Target, a DUF3418 domain-containing protein from Pasteurellaceae (possibly a single domain of it): MQCYLISINKRFDKLLQDVNRDRAVMLRVEQVSQAYQQLLAKLPKSKPHSEGVKEIPYIIEELRVSLFAQQLGTKYPISDKWILNVIRELG

Starting nanobody (VHH), numbered sequentially along the chain: QVQLVESGGGLVQAGGSLRLSCAASGRTISNDLMGWFRQAPGKERDIVAAIFRSGVIKYYADSVKGRFTISRDNAKNTVYLQMNSLKPEDTAVYYCNARRVGYRRYDDPTSWGQGTQVTVSS

Modelled complex:
């Protein structure tokens, strides 16, 4: 009985820890997404977006993979800091 | 299923240049994030450079910035790494990697080549 209860409690602690990590990752991705929307708001509405600007959403998806799947061993160093610098240079 | 074949490696004196090629077959890589990685003896495989599908946005490791240039030719289904001002520290097996952009499944959507040896003598 006690071993069962201890095991269940350890599983709940681990699950809560995973949920909090997932929320932190989502906030970092949201910060980058907001910076992209700010870039779009500054661009002339009458002209097509450059290939670099159009590529940012796909790079943000790679950031999401990189942050959520760290244990899967992806080696592409796509960080929120790097993407923010790319967005700044496009603006 | 993509097959990646690296070529262009070899022995070169420090300060020299090499151009690596990564030819893809089996499917087009025009929509992939493409990368060059390297692994020196006793070390982990580390990123060298990456190029996004349009060829406009590129990433370089700090140790190679200004010396290496990644490029792609989607018509030839090929990615290149121009390596200038080579140093003995650049000695490694160089690997090409293809990664599908935007893929969210649990299985890893990447493919690796078998590598090409680069040896830089001092």
């Amino acid at each position: 009985m006690q071993c069962y209860l201890i095991s269940i409690n350890k599983r709940f602690d681990k699950l809560l820890q995973d949920v909090n990590r997932d929320r932190a990752v989502m906030l970092r991705v949201e910060q980058v997404s907001q910076a992209y929307q700010q870039l779009l708001a500054k661009l002339p509405k009458s002209k097509p977006h450059s290939e670099g600007v159009k590529e940012i959403p796909y790079i943000i998806e790679e950031l999401r993979v990189s942050l959520f799947a760290q244990q899967l061993g992806t080696k592409y160093p796509i960080s929120d800091k790097w993407i923010l610098n790319v967005i700044r240079e496009l603006g | 299923q993509v097959q990646l074949v690296e070529s262009g490696g070899g022995l070169v004196q420090a300060g020299g240049s090499l151009r690596l090629s990564c030819a893809a077959s089996g499917r087009t890589i025009s929509n992939d994030l493409m990368g060059w990685f390297r692994q020196a003896p006793g070390k982990e495989r580390d990123i060298v450079a990456a190029i996004f599908r349009s060829g406009v946005i590129k990433y370089y490791a700090d140790s190679v910035k200004g010396r290496f240039t990644i490029s792609r030719d989607n018509a030839k289904n090929t990615v290149y790494l121009q390596m200038n001002s080579l140093k003995p520290e650049d000695t490694a097996v160089y690997y090409c990697n293809a990664r599908r952009v935007g893929y969210r499944r649990y299985d890893d959507p990447t493919s690796w080549g078998q590598g090409t040896q680069v040896t830089v003598s001092s």

The site combined a helical surface of the target, including Glu55, Tyr58, Ile59, Glu62 and Trp82, with a loop running from Lys75 to Ile78. The nanobody's CDR2 lay against the helices, CDR3 reached Glu62, and residues from the CDRs and framework surrounded the loop's Tyr76. All structures and effects on binding here were model predictions, presumably reasonable guesses but never measured. Each variant was compared with the reference, the best design up to that point, and every substitution was in the nanobody.

The first variant had alanine in place of Phe52 (CDR2) and serine in place of Arg100 (CDR3). The phenylalanine had packed against target Glu55, Ile59, Ile78 and Trp82, while the arginine only grazed Glu62. The pair was predicted to be highly deleterious, and the model could not place the nanobody with confidence. Removing a large ring from a mostly hydrophobic patch was the likelier cause, though neither substitution was tested alone.

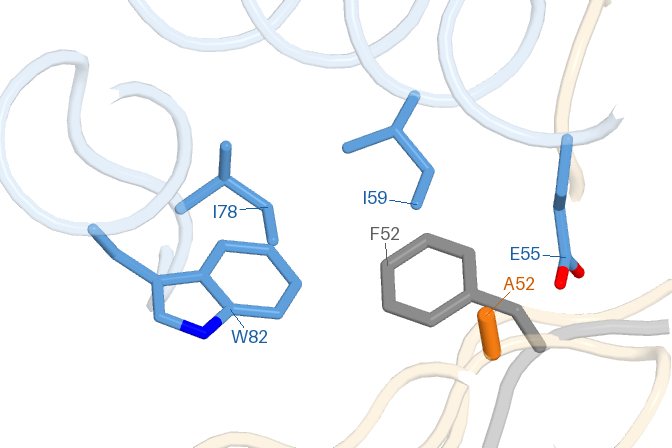
Alanine in place of Phe52 near Glu55, Ile59, Ile78 and Trp82, with the old side chain gray, the new one orange and target residues blue. Dashes in these pictures mark polar contacts in a single prediction; a bond that most other predictions lack is treated as absent in the text.

Methionine in place of Ser54 (CDR2) came with isoleucine in place of Gly102 (CDR3). The serine had hydrogen bonded to target Glu55 through both backbone and side chain, and the glycine had brushed Glu61 and Glu62. The predicted effect was neutral. Met54 kept the backbone bond and lay against target Glu51, Lys54 and Glu55, perhaps making up for the lost hydroxyl. Ile102 found no lasting contact.

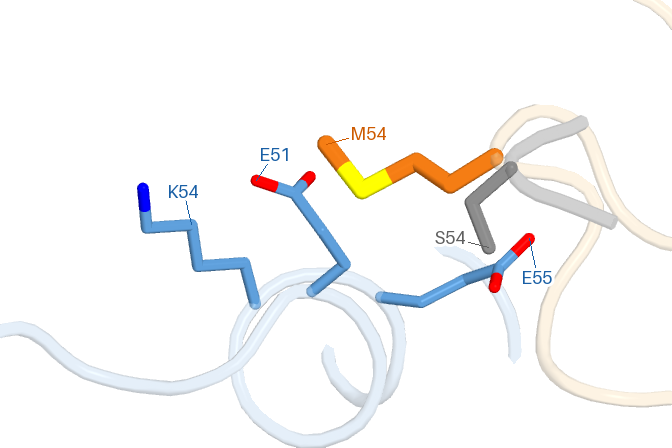
Methionine in place of Ser54, beside target Glu51, Lys54 and Glu55.

Methionine in place of Tyr59 changed a CDR2 residue that rested on target Pro77 and Trp82. This was expected to enhance affinity, and the variant became the reference. Met59 kept those contacts and also reached target Ile78, suggesting that a flexible nonpolar chain fitted this hydrophobic corner better than a rigid ring.

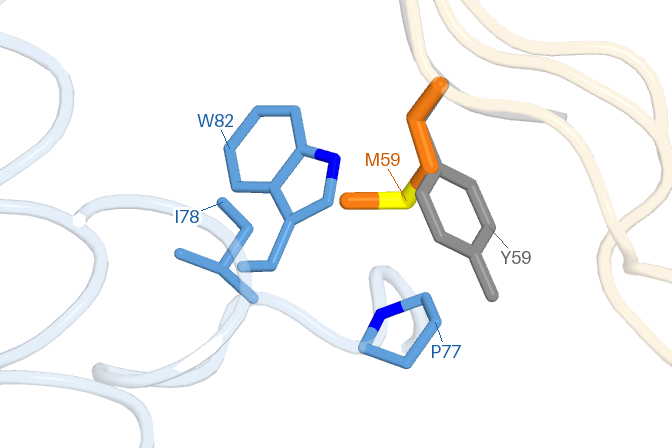
Methionine in place of Tyr59, with target Pro77, Ile78 and Trp82.

Next came tryptophan in place of Phe52 and proline in place of Arg53, both in CDR2. Phe52 had covered the patch around target Ile59, and the backbone of Arg53 had bonded to Glu55. Predicted to be beneficial, both substitutions were carried forward. Trp52 retained the old contacts and extended to target Glu62, while Pro53, which has no backbone NH to donate, only skimmed Glu55. The larger ring may have filled the patch better, or proline may have stiffened the loop.

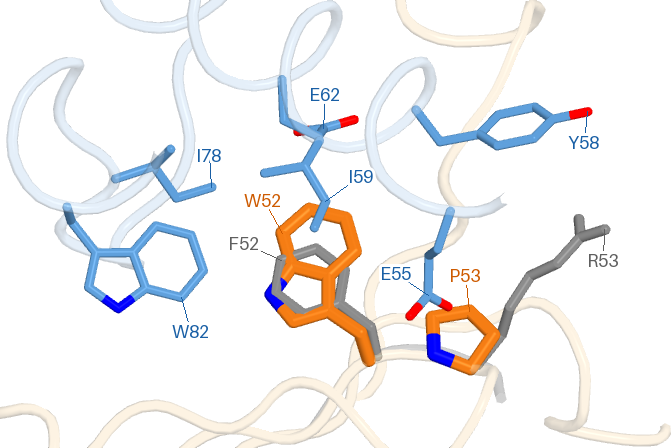
Tryptophan in place of Phe52 and proline in place of Arg53, with target Glu55, Tyr58, Ile59, Glu62, Ile78 and Trp82.

Asparagine in place of Ser54 altered a residue that now touched target Glu51 besides bonding to Glu55. The model predicted it to be harmful. Asn54 gained hydrogen bonds to Glu51 and kept the backbone bond to Glu55, but lost the side-chain bond there. The new bonds, probably exposed to competing water, apparently did not repay that loss.

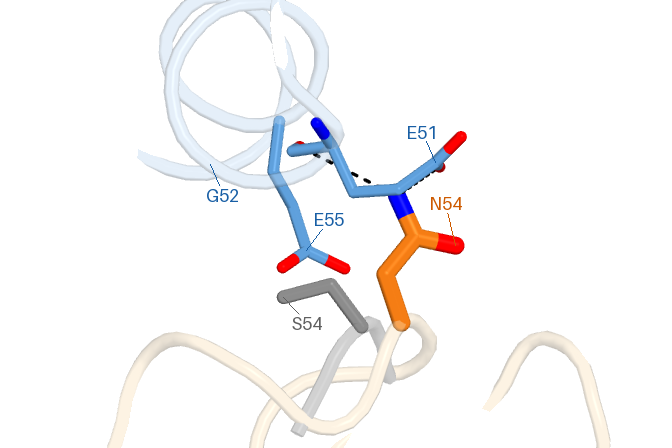
Asparagine in place of Ser54, near target Glu51, Gly52 and Glu55.

Another variant put isoleucine in place of Ser54, the partner of target Glu55, and proline in place of Arg99 (CDR3), which had formed a salt bridge with target Glu62 and leaned on Thr74 and Tyr76. It was expected to reduce affinity sharply. Ile54 packed much as methionine had, while Pro99 touched only Tyr76, and nanobody Val56, Ile57 and Val101 each lost some contact. The missing salt bridge and proline's constraint on the backbone were plausible causes, though isoleucine may have contributed.

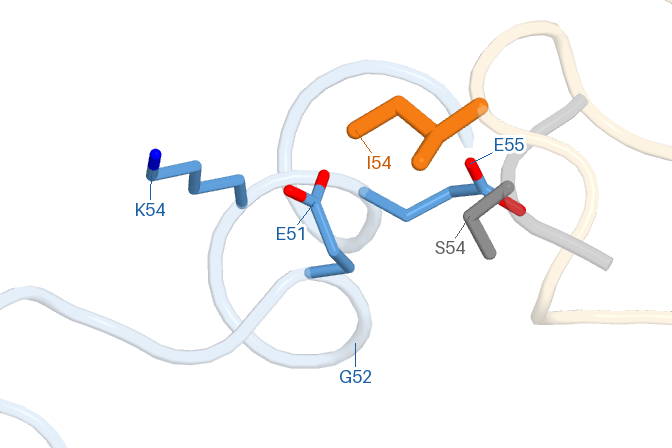
Isoleucine in place of Ser54, near target Glu51, Gly52, Lys54 and Glu55.

Valine in place of Ser54 was paired with serine in place of Gly102. Ser54 had bonded to target Glu55, and Gly102 had lightly touched Tyr58 and Glu62. Together they were predicted to be very harmful. Val54 lay on target Glu51 and Glu55 with only the backbone bond left, and Ser102 made no stable contact. Since methionine had been tolerated without a hydroxyl, position 54 may have disfavored branching near the backbone, but valine and isoleucine were each tried only with a second substitution.

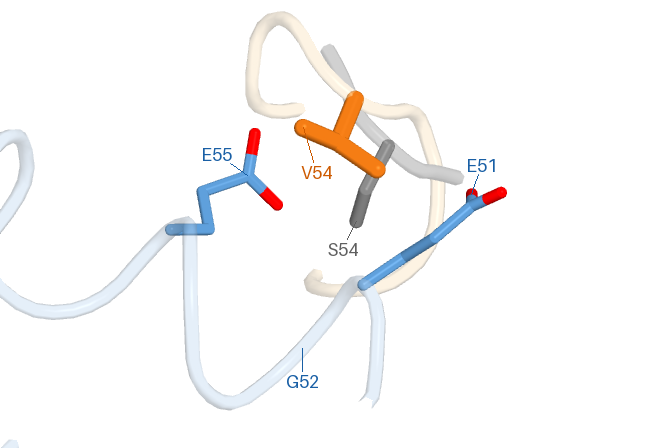
Valine in place of Ser54, near target Glu51, Gly52 and Glu55.

Within CDR2, glutamate in place of Trp52 accompanied tryptophan in place of Ile57. Trp52 had spanned the patch between target Glu55, Glu62 and Trp82, and Ile57 had nestled among Gly52, Ile59, Trp82 and Val86. The prediction was strongly deleterious, with no reliable binding arrangement. Glutamate would have brought negative charge to a nonpolar patch edged by acids, and tryptophan may have been too bulky for the isoleucine's niche.

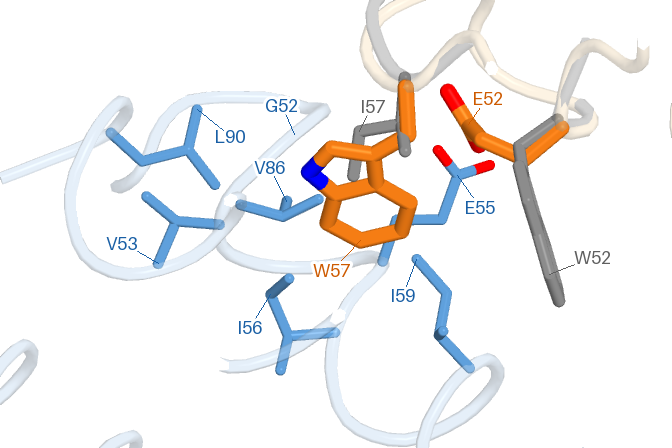
Tryptophan in place of Ile57 and glutamate in place of Trp52, laid onto the earlier design's pose, near target Gly52, Glu55, Ile59 and Val86.

Isoleucine in place of Val56 (CDR2) was combined with leucine in place of Gly102. The valine had contacted target Gly52, and the glycine had grazed Tyr58 and Glu62. This pair was predicted to be helpful and entered the reference. Ile56 added target Glu51 to its contacts, and Leu102 settled against Tyr58. Extra nonpolar packing at the edges of the site probably accounted for the gain, though the share of each was unknown.

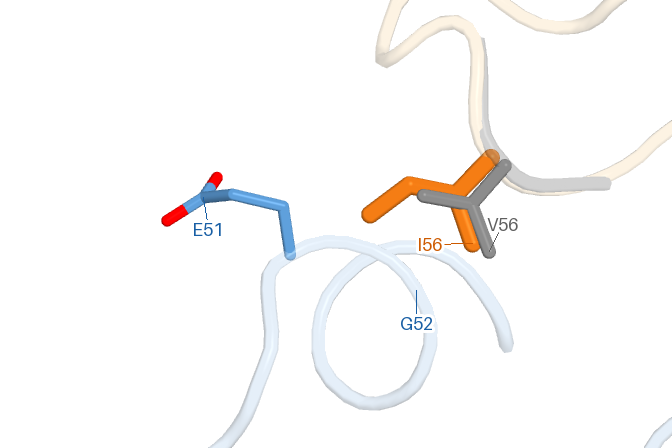
Isoleucine in place of Val56, with target Glu51 and Gly52.

In CDR3, lysine in place of Arg99 was tried with phenylalanine in place of Arg105. Arg99 had paired with target Glu62 and packed on Tyr76, whereas Arg105 had no consistent partner. The variant was expected to reduce affinity. Lys99 preserved both interactions and Phe105 stayed clear of the target. Nanobody Val101 lost touch with target Glu62, but the contacts otherwise offered little explanation.

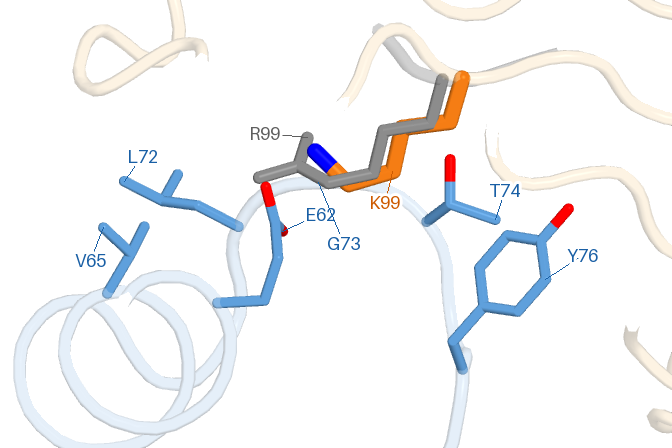
Lysine in place of Arg99, near target Glu62, Thr74 and Tyr76.

Lysine in place of Arg99, the residue linking target Glu62 and Tyr76, was then tested alone. It was predicted to be harmless, and the reference stood. Lysine made the same contacts, so a long, positively charged side chain seemed sufficient. The preceding loss therefore appeared to involve Phe105, at least in that combination.

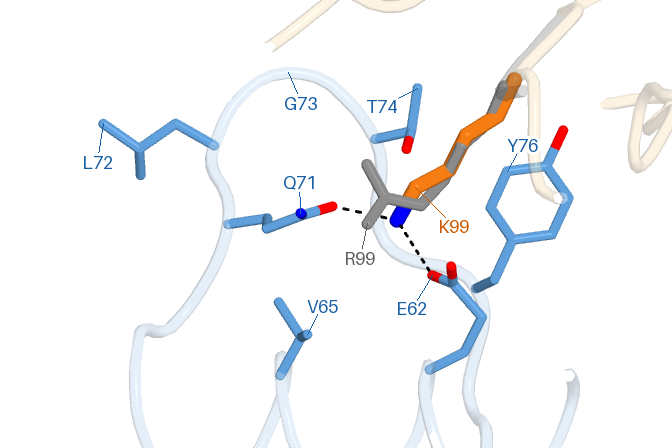
Lysine in place of Arg99, with target Glu62, Val65, Leu72 and Tyr76.

A further CDR3 variant had phenylalanine in place of both Arg104, which had formed a salt bridge with target Glu62, and Arg105, which had no regular contact. Affinity was expected to stay about the same. Phe104 packed against target Glu62, Val65 and Leu72, and nanobody Leu102 gained a backbone bond to Glu62, while Asn97 and Arg99 loosened their hold on target Tyr76. Gains and losses may have cancelled. Phe105 again made no steady contact and showed no evident cost in this setting.

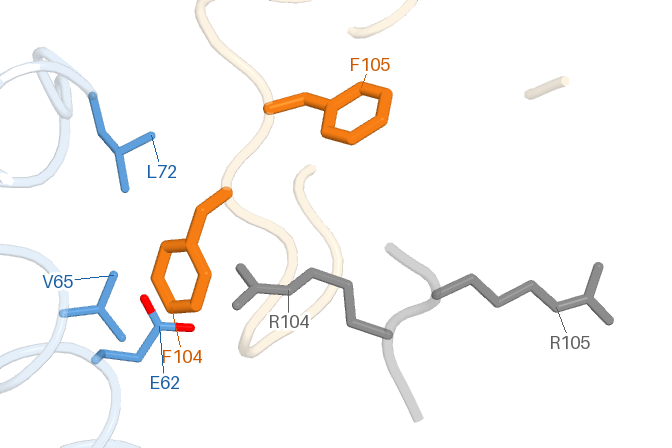
Phenylalanine in place of Arg104 and Arg105, with the old binder laid onto the new pose, near target Glu62, Val65 and Leu72.

Lysine in place of Arg99, which contacted target Glu62 and Tyr76, returned alongside glutamine in place of Thr110, a CDR3 residue without a stable partner. The combination was predicted to be neutral. Lys99 behaved as before, Gln110 bonded to the backbone of target Thr74, and nanobody Phe37 and Trp112 moved from target Lys75 to Thr74. A hydrogen bond at the rim seemingly added little.

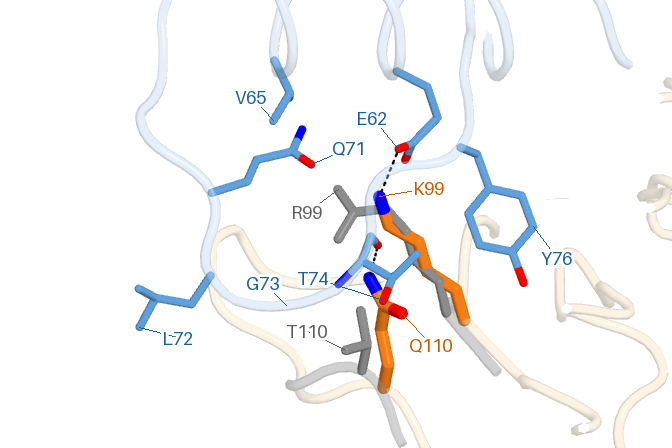
Lysine in place of Arg99 and glutamine in place of Thr110, near target Glu62, Thr74 and Tyr76.

Tyrosine in place of Gly35 (CDR1) and asparagine's replacement, threonine in place of Asn97 (CDR3), changed residues that had both hydrogen bonded to target Tyr76. A large reduction in affinity was expected. Tyr35 packed on target Pro77, Thr97 fell out of contact, and nanobody Leu33 and Phe37 also lost Tyr76. The new ring probably occupied space that glycine had left for the target's tyrosine, and threonine may have been too short to reach it.

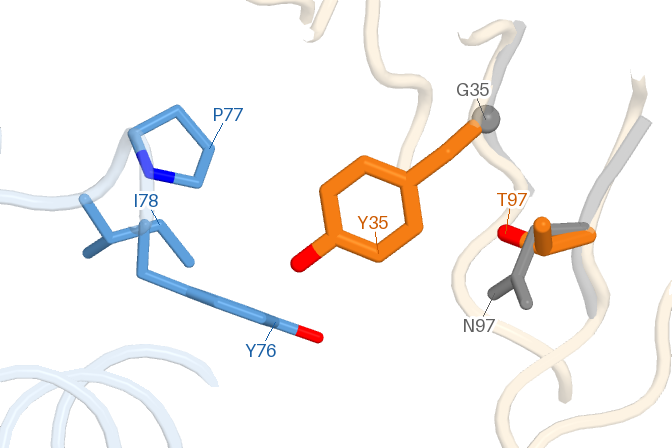
Tyrosine in place of Gly35 and threonine in place of Asn97, with the old binder laid onto the new pose, near target Tyr76, Pro77 and Ile78.

Alanine in place of Leu33 (CDR1) came with glycine in place of Arg99. Both old side chains had packed on target Tyr76, and the arginine had also paired with Glu62. These substitutions were predicted to be severely deleterious. Ala33 scarcely reached Glu62, Gly99 lost its contacts, and the nanobody shifted, pulling its Gly35 and Phe37 away from Tyr76. New contacts, including a salt bridge from nanobody Asp46 to target Lys75, apparently could not replace the walls of the tyrosine's pocket.

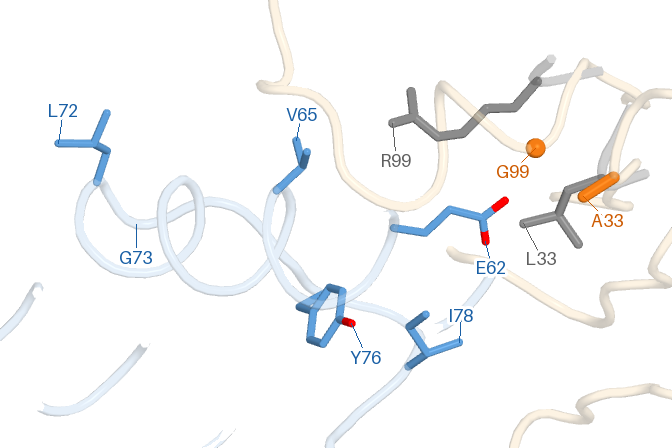
Glycine in place of Arg99 and alanine in place of Leu33, near target Glu62, Tyr76 and Ile78.

Phenylalanine in place of Arg104, a salt-bridge partner of target Glu62, was also examined by itself. It was predicted to be harmless but brought no gain. The ring lay on target Glu62 and Val65, nanobody Leu102 engaged Glu61 and Glu62, and Arg99 slipped off Tyr76. Packing could apparently stand in for this salt bridge.

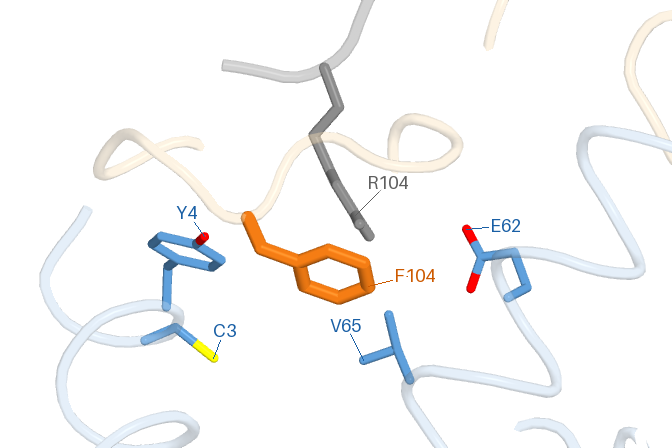
Phenylalanine in place of Arg104, near target Glu62 and Val65.

Tyrosine in place of Leu33 was joined by isoleucine in place of Leu102. The leucines had rested on target Tyr76 and Tyr58, respectively. The model predicted this to be very harmful. Tyr33 contacted target Glu62 instead, Ile102 had no steady partner, and nanobody Phe37 and Asn97 lost their packing on Tyr76. The larger residue at 33 may have distorted the pocket, with lost contact at 102 possibly adding to the cost.

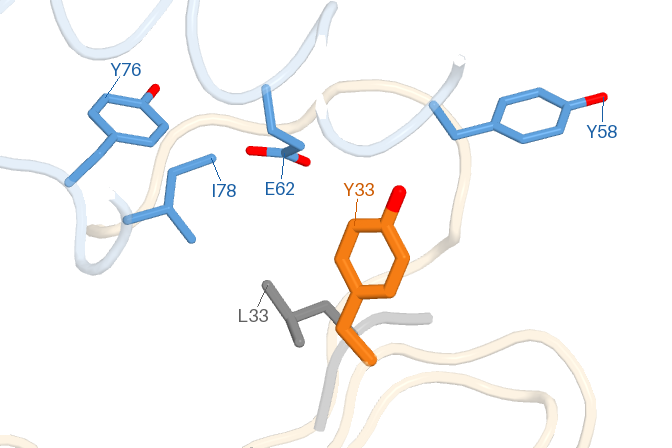
Tyrosine in place of Leu33, near target Tyr58, Glu62, Tyr76 and Ile78.

Tyrosine in place of Met59 restored the starting residue, together with lysine in place of Arg99. Met59 had touched target Pro77, Ile78 and Trp82, and Arg99 had contacted Glu62 and Tyr76. The variant was predicted to be deleterious. Lys99 kept its interactions, but Tyr59 did not reach Ile78. Because lysine alone had been neutral, the loss most likely came from giving up methionine.

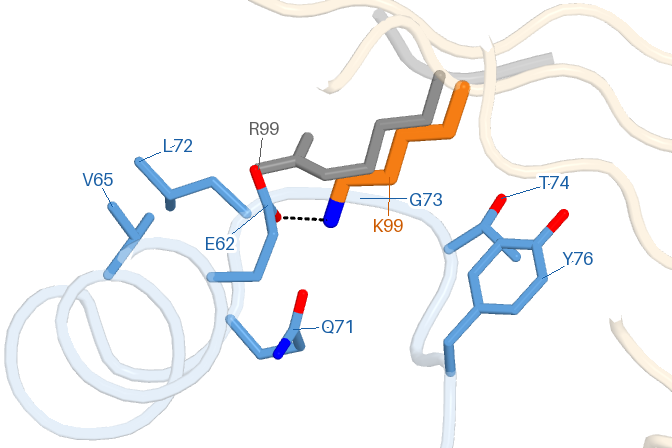
Lysine in place of Arg99, near target Glu62, Leu72 and Tyr76.

The best design overall carried Trp52, Pro53, Ile56, Met59 and Leu102. It was expected to bind far better than the starting nanobody, with moderate confidence in the modelled interface.

Its sequence was: QVQLVESGGGLVQAGGSLRLSCAASGRTISNDLMGWFRQAPGKERDIVAAIWPSGIIKMYADSVKGRFTISRDNAKNTVYLQMNSLKPEDTAVYYCNARRVLYRRYDDPTSWGQGTQVTVSS

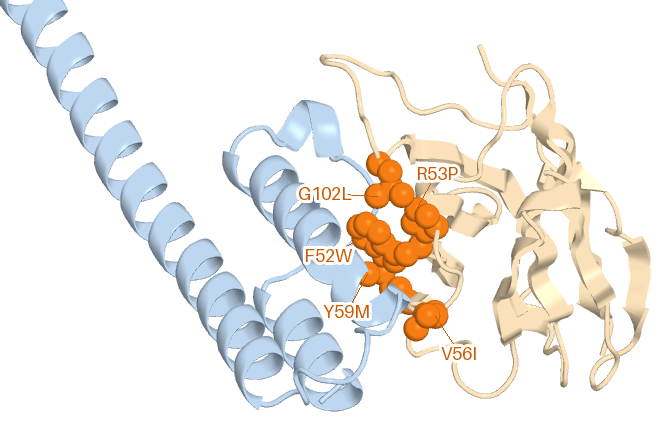
The whole final complex, with the target pale blue, the nanobody pale orange and the side chains that differ from the start as orange spheres.

The predictions favored a binder that enclosed target Tyr76, with Leu33, Phe37, Ile47 and Ala50 lining the pocket, Gly35 leaving room and Asn97 supplying hydrogen bonds. On the hydrophobic surface around target Ile59, Ile78 and Trp82, they favored a large aromatic at nanobody position 52, a compact aliphatic residue at 57 and flexible methionine at 59. Target Glu62 was best met by arginine or lysine at 99, while 104 accepted either arginine or phenylalanine. Serine at 54 suited target Glu55, with methionine apparently tolerated, and Ile56 and Leu102 together improved the predicted fit at the edges.

The predictions argued against asparagine at 54 and tyrosine at 59. On the less certain evidence of paired substitutions, they also disfavored small or acidic residues at 52, valine or isoleucine at 54, added bulk at 35 or 57, a much smaller or larger residue at 33, and loss of the long, charged side chain at 99.